Target, a winged helix-turn-helix domain-containing protein from Pseudomonadota: MPTAEAVLKRAGKPLRVREIVERAVAAGNLESAGSTPENTLSALLQRNISRLGAASKFKKVGPGLYQLRGRD

Starting antibody Fv: VH: QVQLQESGPGLVKPSETLSLTCTVSGYSIGSSVAWGWIRQPPGKGLEWIGSISSDGSTNYNPSLKTRVTISVDTSKNQFSLKLSSVTAADTAVYYCARLSELESWRLGFYSLANDIWGQGTMVTVSS VL: QSALTQPPSASGSPGQSVTISCTGTSSDIGGDDFVSWYQQHPGKAPKLMIYEVSNRYSGVPDRFSGSKSGNTASLTVSGLQAEDEADYYCSSVLGTDYDVFGGGTKLTVL

Predicted starting complex, target first:
Amino acid sequence: MPTAEAVLKRAGKPLRVREIVERAVAAGNLESAGSTPENTLSALLQRNISRLGAASKFKKVGPGLYQLRGRD
Amino acid sequence: QVQLQESGPGLVKPSETLSLTCTVSGYSIGSSVAWGWIRQPPGKGLEWIGSISSDGSTNYNPSLKTRVTISVDTSKNQFSLKLSSVTAADTAVYYCARLSELESWRLGFYSLANDIWGQGTMVTVSS
Amino acid sequence: QSALTQPPSASGSPGQSVTISCTGTSSDIGGDDFVSWYQQHPGKAPKLMIYEVSNRYSGVPDRFSGSKSGNTASLTVSGLQAEDEADYYCSSVLGTDYDVFGGGTKLTVL
């Protein structure tokens, strides 16, 4: 399971992209890169949701705010 | 093994509608992926037309959007392209392709890329 | 016209390295890491070689590598072989909504 998916599953609530990245780094599952991981993750999430629609595992619920679709 | 195969008329008259079908074998079209159409005029480069997810969500090239309809039929394991009001400029080889989730090694997330393509079918627009 | 600019041709001798550039804008290549590279032999469909700038697709030899700096992505083919002679297309994403392709580069192995 990709790290961002795992973070959102554990949280059980919507998170901002910055918080998804922070939790992933804190868990040791994502390196703190010299790049802009928040911008990169935001772009990956937006493209996934745009291209897959309701088939995406992710749902945007506000500006910069994401959750898993269909939580148990 | 996953295979995609384009089918439809090779000749279309100007002002009519180009209609193509992509048949998917070895893979369920209802999976969490998207399906795309790309074209290539003779001797020229690739042009993205659009994509559709298994649940009907679409994205279209803005330059073609008013003329393009992409549809999915999960019961037949097929997706289709209709391009209305064609001209000679629409003469091309038309490809269907699968847009798949691939691992992103940088962030442990999914990337999307066209990993499986059909063989292509030539469509000529001529009187 | 293509939204991404590639040189129309490139060439190298067997065993050498060739780099093909793909230049866009801050709205596509410069804005995200959705760069892919496709190889197309004459009469054949494109094949995915590289995705997300530098990730090799399954079965692609490690002599194919990708990189990006600013608004320019690059495909490098090292240890050139005769079968590498093909057309190469880059692609990116404008915003989140649609793919754009480069104009293509014909690679000739001398």

The site centred on a target helix bearing Leu44, Arg47 and Arg51, together with the following loop and the N-terminus. Antibody residues are marked HC (heavy chain) or LC (light chain) and numbered sequentially along each chain; unmarked residues are the target's.

All structures and changes in binding described here were computed, not measured. Each variant was compared with the reference, the best design up to that point.

## Variant 1: LC Asp99

LC aspartate 99, which formed salt bridges from CDR-L3 to Arg47 and Arg51, was changed to arginine. The variant ranked far lower and could not be placed reliably. A positive charge facing two arginines probably turned attraction into repulsion.

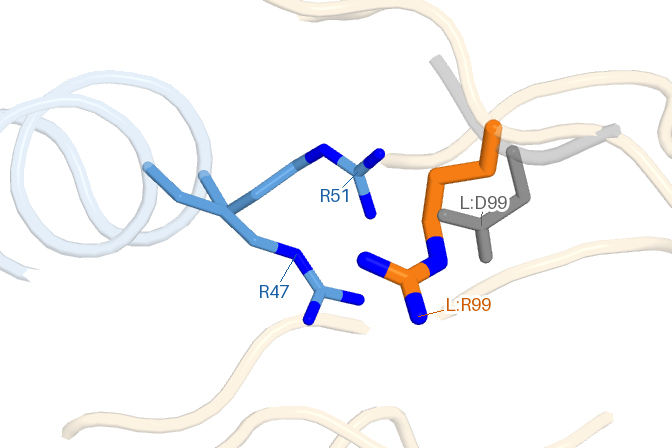
LC aspartate 99 to arginine, overlaid on the reference pose by Arg47 and Arg51, with the old side chain gray, the new orange and target residues blue. Each close-up shows one of several predicted models, with close polar atoms joined by dashes; the description keeps to bonds found in a majority of the models.

## Variant 2: HC Asp55

In CDR-H2, HC aspartate 55 lay against Ala54 and hydrogen-bonded to its backbone. Changing it to glutamate was predicted to be harmless, with no real gain. The longer side chain lost that bond but touched both Ala54 and Ala55, perhaps an even trade.

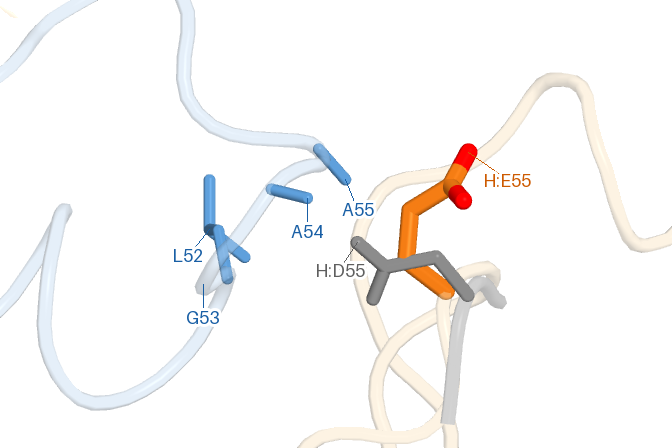
HC aspartate 55 to glutamate, with Leu52 through Ala55.

## Variant 3: HC Ser53

The substitution was HC serine 53 to tryptophan, at a CDR-H2 residue that touched Leu52 and hydrogen-bonded to its backbone. Predicted binding was far worse, and the pose uncertain. The indole was probably too large to sit so close to the target backbone.

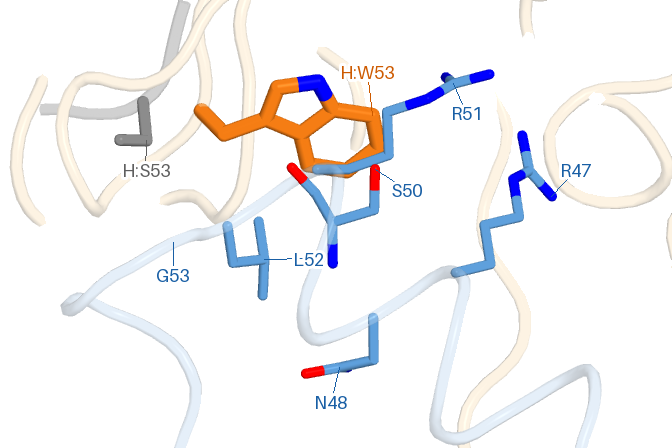
HC serine 53 to tryptophan, overlaid on the reference pose near Arg51, Leu52 and Gly53.

## Variant 4: HC Gly108

HC glycine 108 in CDR-H3, joined to Thr3 by a backbone-to-backbone hydrogen bond, became histidine. The ranking hardly moved. Histidine kept the bond, which needs no side chain, and leaned on Thr3, while HC Ser53 lost its bond to Leu52.

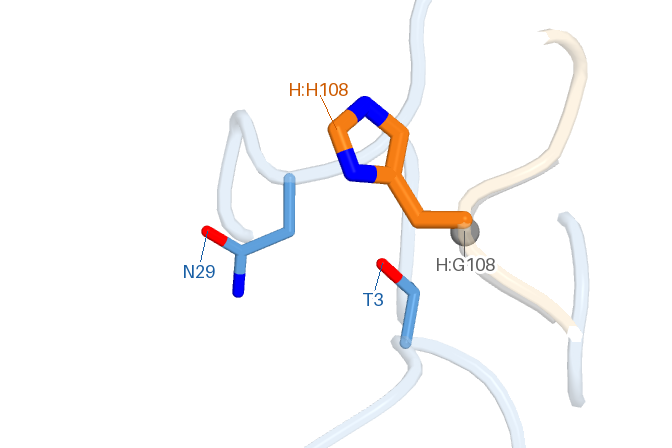
HC glycine 108 to histidine, with Thr3 and Asn29.

## Variant 5: LC Asp99

LC aspartate 99, the partner of Arg47 and Arg51, was changed to tryptophan. This came out far behind in the prediction, without a dependable pose. Tryptophan can stack on arginine, but here that apparently could not replace the salt bridges.

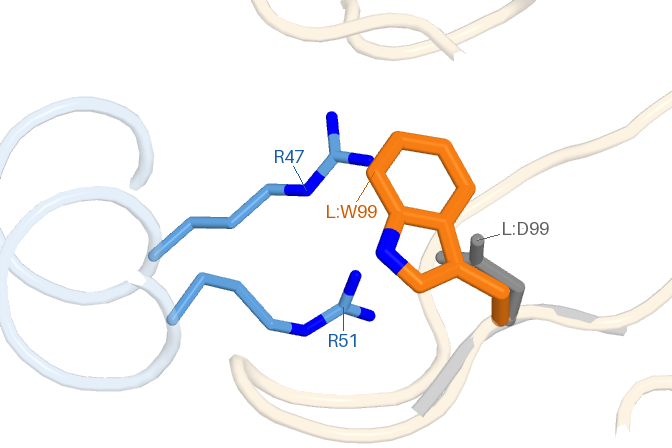
LC aspartate 99 to tryptophan, overlaid on the reference pose by Arg47 and Arg51.

## Variant 6: HC Leu99

HC leucine 99 rested against Arg51 from CDR-H3 and was changed to phenylalanine. The modelled interaction got weaker. No trustworthy arrangement emerged, though the rigid ring may have crowded Arg51.

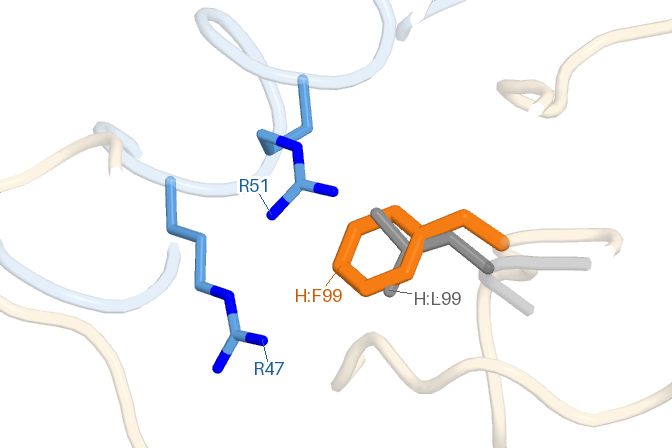
HC leucine 99 to phenylalanine, with Arg47 and Arg51.

## Variant 7: LC Asp99

LC aspartate 99 to glutamine put a neutral amide in place of the acid paired with Arg47 and Arg51. It ranked far lower, with no settled pose. All replacements tried here removed the negative charge, the likeliest common cause.

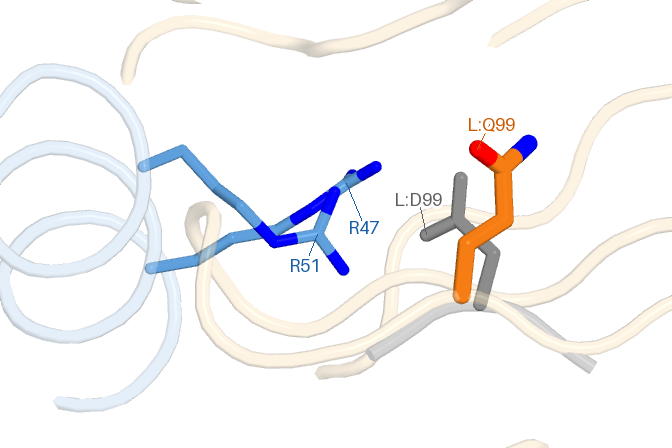
LC aspartate 99 to glutamine, overlaid on the reference pose by Arg47 and Arg51.

## Variant 8: LC Val93

LC valine 93, in contact with Arg47 from CDR-L3, was changed to threonine. The variant was predicted to bind better and became the reference. Threonine kept the contact and added a hydrogen bond to Arg47; elsewhere, HC Ser32 bonded to the Ala55 backbone. A hydroxyl on a valine-like shape probably suited the charged neighbour.

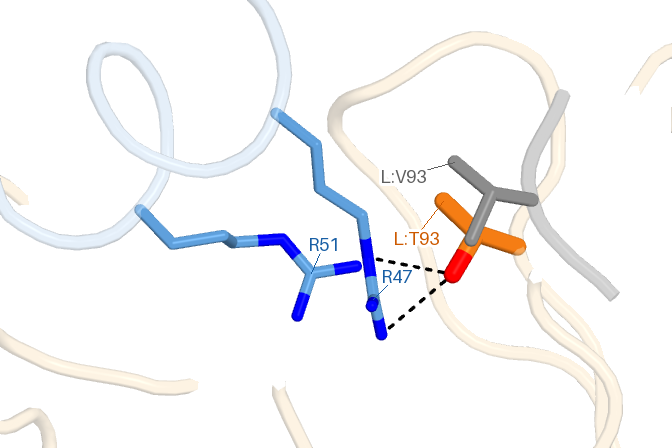
LC valine 93 to threonine, with Arg47 and Arg51.

## Variant 9: HC Asp55

HC aspartate 55, which touched Ala54 and bonded to its backbone, was changed to serine. This ranked higher and was carried forward. Serine hydrogen-bonded to the backbones of Leu52, Ala54 and Ala55 and lay against both alanines. A small hydroxyl likely fitted this loop more closely than either acid.

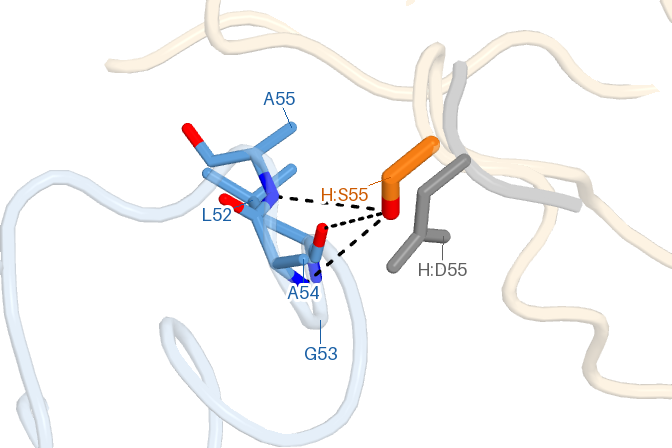
HC aspartate 55 to serine, with Leu52 through Ala55.

## Variant 10: LC Asp32

In CDR-L1, LC aspartate 32 touched Ala43 and was changed to tyrosine. The prediction came out level, so the reference stayed. Tyrosine also touched Ala43, whose methyl group presumably offered a ring little extra. HC Asn59 picked up contacts with Ser50 and Arg51, to no evident benefit.

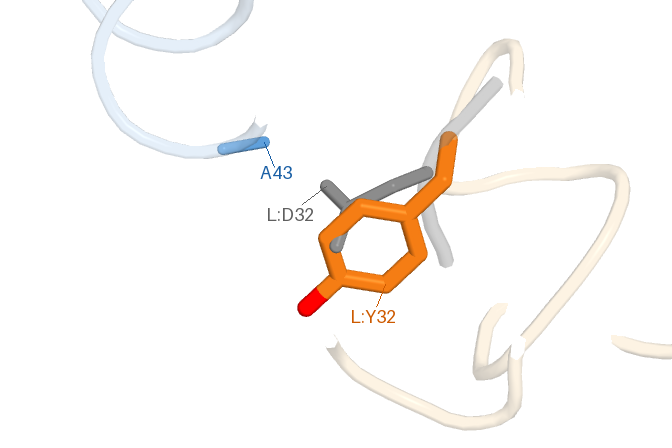
LC aspartate 32 to tyrosine, with Ala43.

## Variant 11: HC Ser32, HC Ser57, LC Asp32, LC Asn55

This variant combined HC serine 32 to asparagine, HC serine 57 to lysine, LC aspartate 32 to tyrosine and LC asparagine 55 to aspartate. Beforehand, HC Ser32 bonded to the Ala55 backbone, HC Ser57 grazed Leu52 and Gly53, LC Asp32 touched Ala43, and LC Asn55 had no lasting target contact.

The modelled interaction got stronger, and the whole set entered the reference. HC Lys57 hydrogen-bonded to the Ser50 backbone and lay along Leu52 and Gly53, while HC Tyr110 gained contact with the target's Lys57. HC Asn32 only brushed the target, LC Tyr32 stayed on Ala43, and LC Asp55 remained out of steady contact. The lysine's reach may have helped, but no substitution can be credited individually.

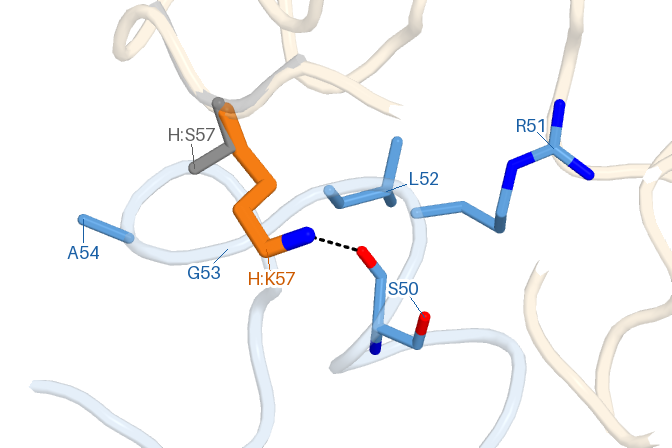
HC serine 57 to lysine, with Ser50 through Ala54.

## Variant 12: HC Ala34, HC Ser53, HC Phe109, LC Phe34

The substitutions were HC alanine 34 to tryptophan, HC serine 53 to proline, HC phenylalanine 109 to proline and LC phenylalanine 34 to tyrosine. HC Ala34 had skimmed Arg51 and Leu52, and HC Ser53 had bonded to Leu52. HC Phe109 had nestled among Ala4, Leu41, Leu44, Leu45 and Phe58, and LC Phe34 had covered Ala43, Leu44 and Arg47.

Together they were predicted to be very harmful, leaving the pose unresolved. Lost hydrophobic packing, crowding or proline-distorted loops could each have contributed.

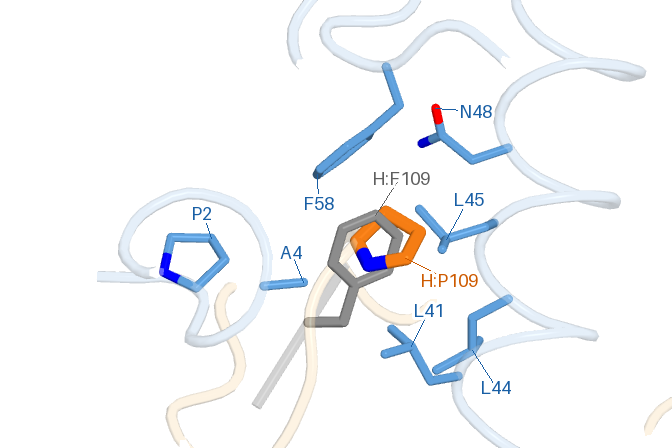
HC phenylalanine 109 to proline, with Ala4, Leu41, Leu44, Leu45 and Phe58.

## Variant 13: HC Ser53

HC serine 53, still touching Leu52 and bonded to its backbone, was changed to tyrosine. The variant fell far behind in the prediction and found no convincing position. As with tryptophan, there was probably no room for a ring.

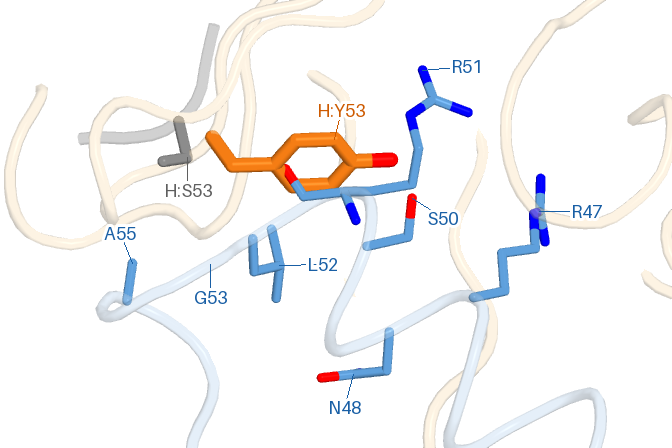
HC serine 53 to tyrosine, overlaid on the reference pose near Arg51, Leu52 and Gly53.

## Variant 14: HC Glu101

HC glutamate 101 in CDR-H3 hydrogen-bonded to Asn48, touched Leu52 and formed a salt bridge with Lys57. With aspartate there, the design was predicted to bind worse. The shorter acid only grazed Asn48, suggesting that charge was of little use without reach. CDR-L3 gained bonds to Arg51, but HC Ser51 lost its bond to that residue and HC Tyr110 left Lys57.

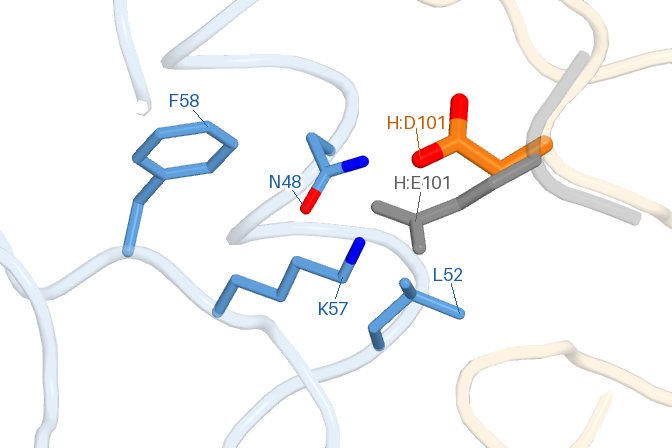
HC glutamate 101 to aspartate, with Asn48, Leu52 and Lys57.

## Variant 15: HC Ser53

HC serine 53 to threonine added a methyl group to the residue bonded to the Leu52 backbone. It ranked about level and was not adopted. Threonine still touched Leu52 but lost the bond, and HC Ser55 lost its bonds to Leu52 and Ala54. Small size thus seemed to matter more here than the hydrogen bond.

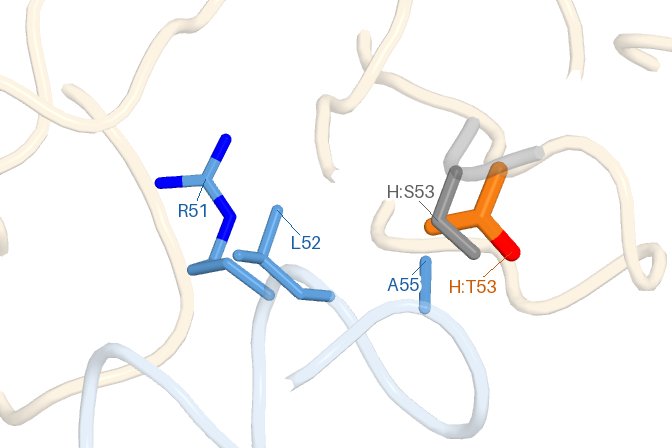
HC serine 53 to threonine, with Arg51, Leu52 and Ala55.

## Variant 16: LC Phe34

LC phenylalanine 34, lying from CDR-L1 against Ala43, Leu44 and Arg47, was changed to isoleucine. This was predicted to be helpful and was kept. Isoleucine touched the same residues, while LC Gly31 gained a backbone bond to Thr36, and HC Trp48 and HC Asn59 met Arg51. HC Ser55 lost its Ala55 bond and HC Glu101 its salt bridge. The smaller side chain may have let the antibody settle differently against the helix.

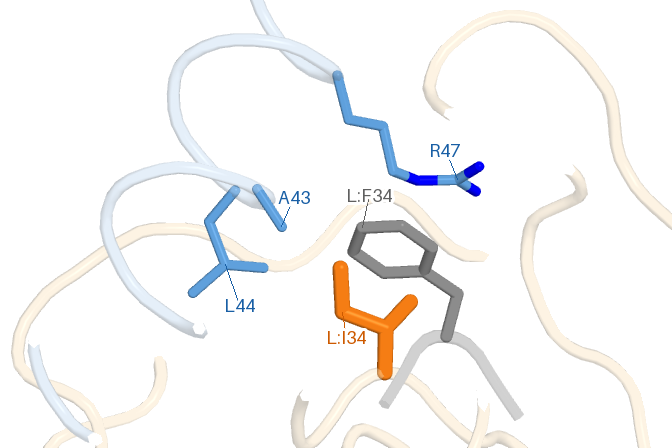
LC phenylalanine 34 to isoleucine, with Ala43, Leu44 and Arg47.

## The final design and the target's preferences

Variant 16 was the best overall and ranked far higher than the start, with a confidently modelled interface. It carried HC Asn32, HC Ser55, HC Lys57, LC Tyr32, LC Ile34, LC Asp55 and LC Thr93.

Final sequence: VH: QVQLQESGPGLVKPSETLSLTCTVSGYSIGSNVAWGWIRQPPGKGLEWIGSISSSGKTNYNPSLKTRVTISVDTSKNQFSLKLSSVTAADTAVYYCARLSELESWRLGFYSLANDIWGQGTMVTVSS VL: QSALTQPPSASGSPGQSVTISCTGTSSDIGGYDIVSWYQQHPGKAPKLMIYEVSDRYSGVPDRFSGSKSGNTASLTVSGLQAEDEADYYCSSTLGTDYDVFGGGTKLTVL

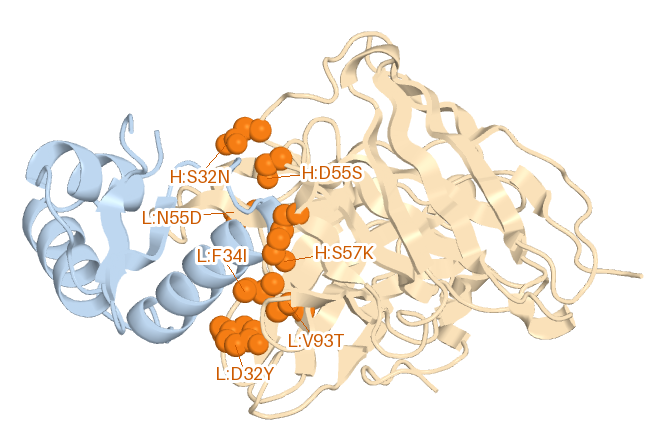
The final complex, with the target pale blue, the antibody pale orange and side chains that differ from the start as orange spheres.

The predictions favored an acid at LC 99 facing Arg47 and Arg51, a hydroxyl at LC 93 beside Arg47, and aliphatic rather than phenyl side chains at HC 99 and LC 34. Along the Leu52 to Ala55 loop they favored small polar residues at HC 53 and HC 55, and at HC 101 a glutamate long enough to reach Asn48. HC Phe109 filled the hydrophobic patch around Leu41, Leu44, Leu45 and Phe58, although it was never changed alone. They weighed against shortening HC Glu101 and, most strongly, against aromatic rings at HC 53 and loss of the negative charge at LC 99.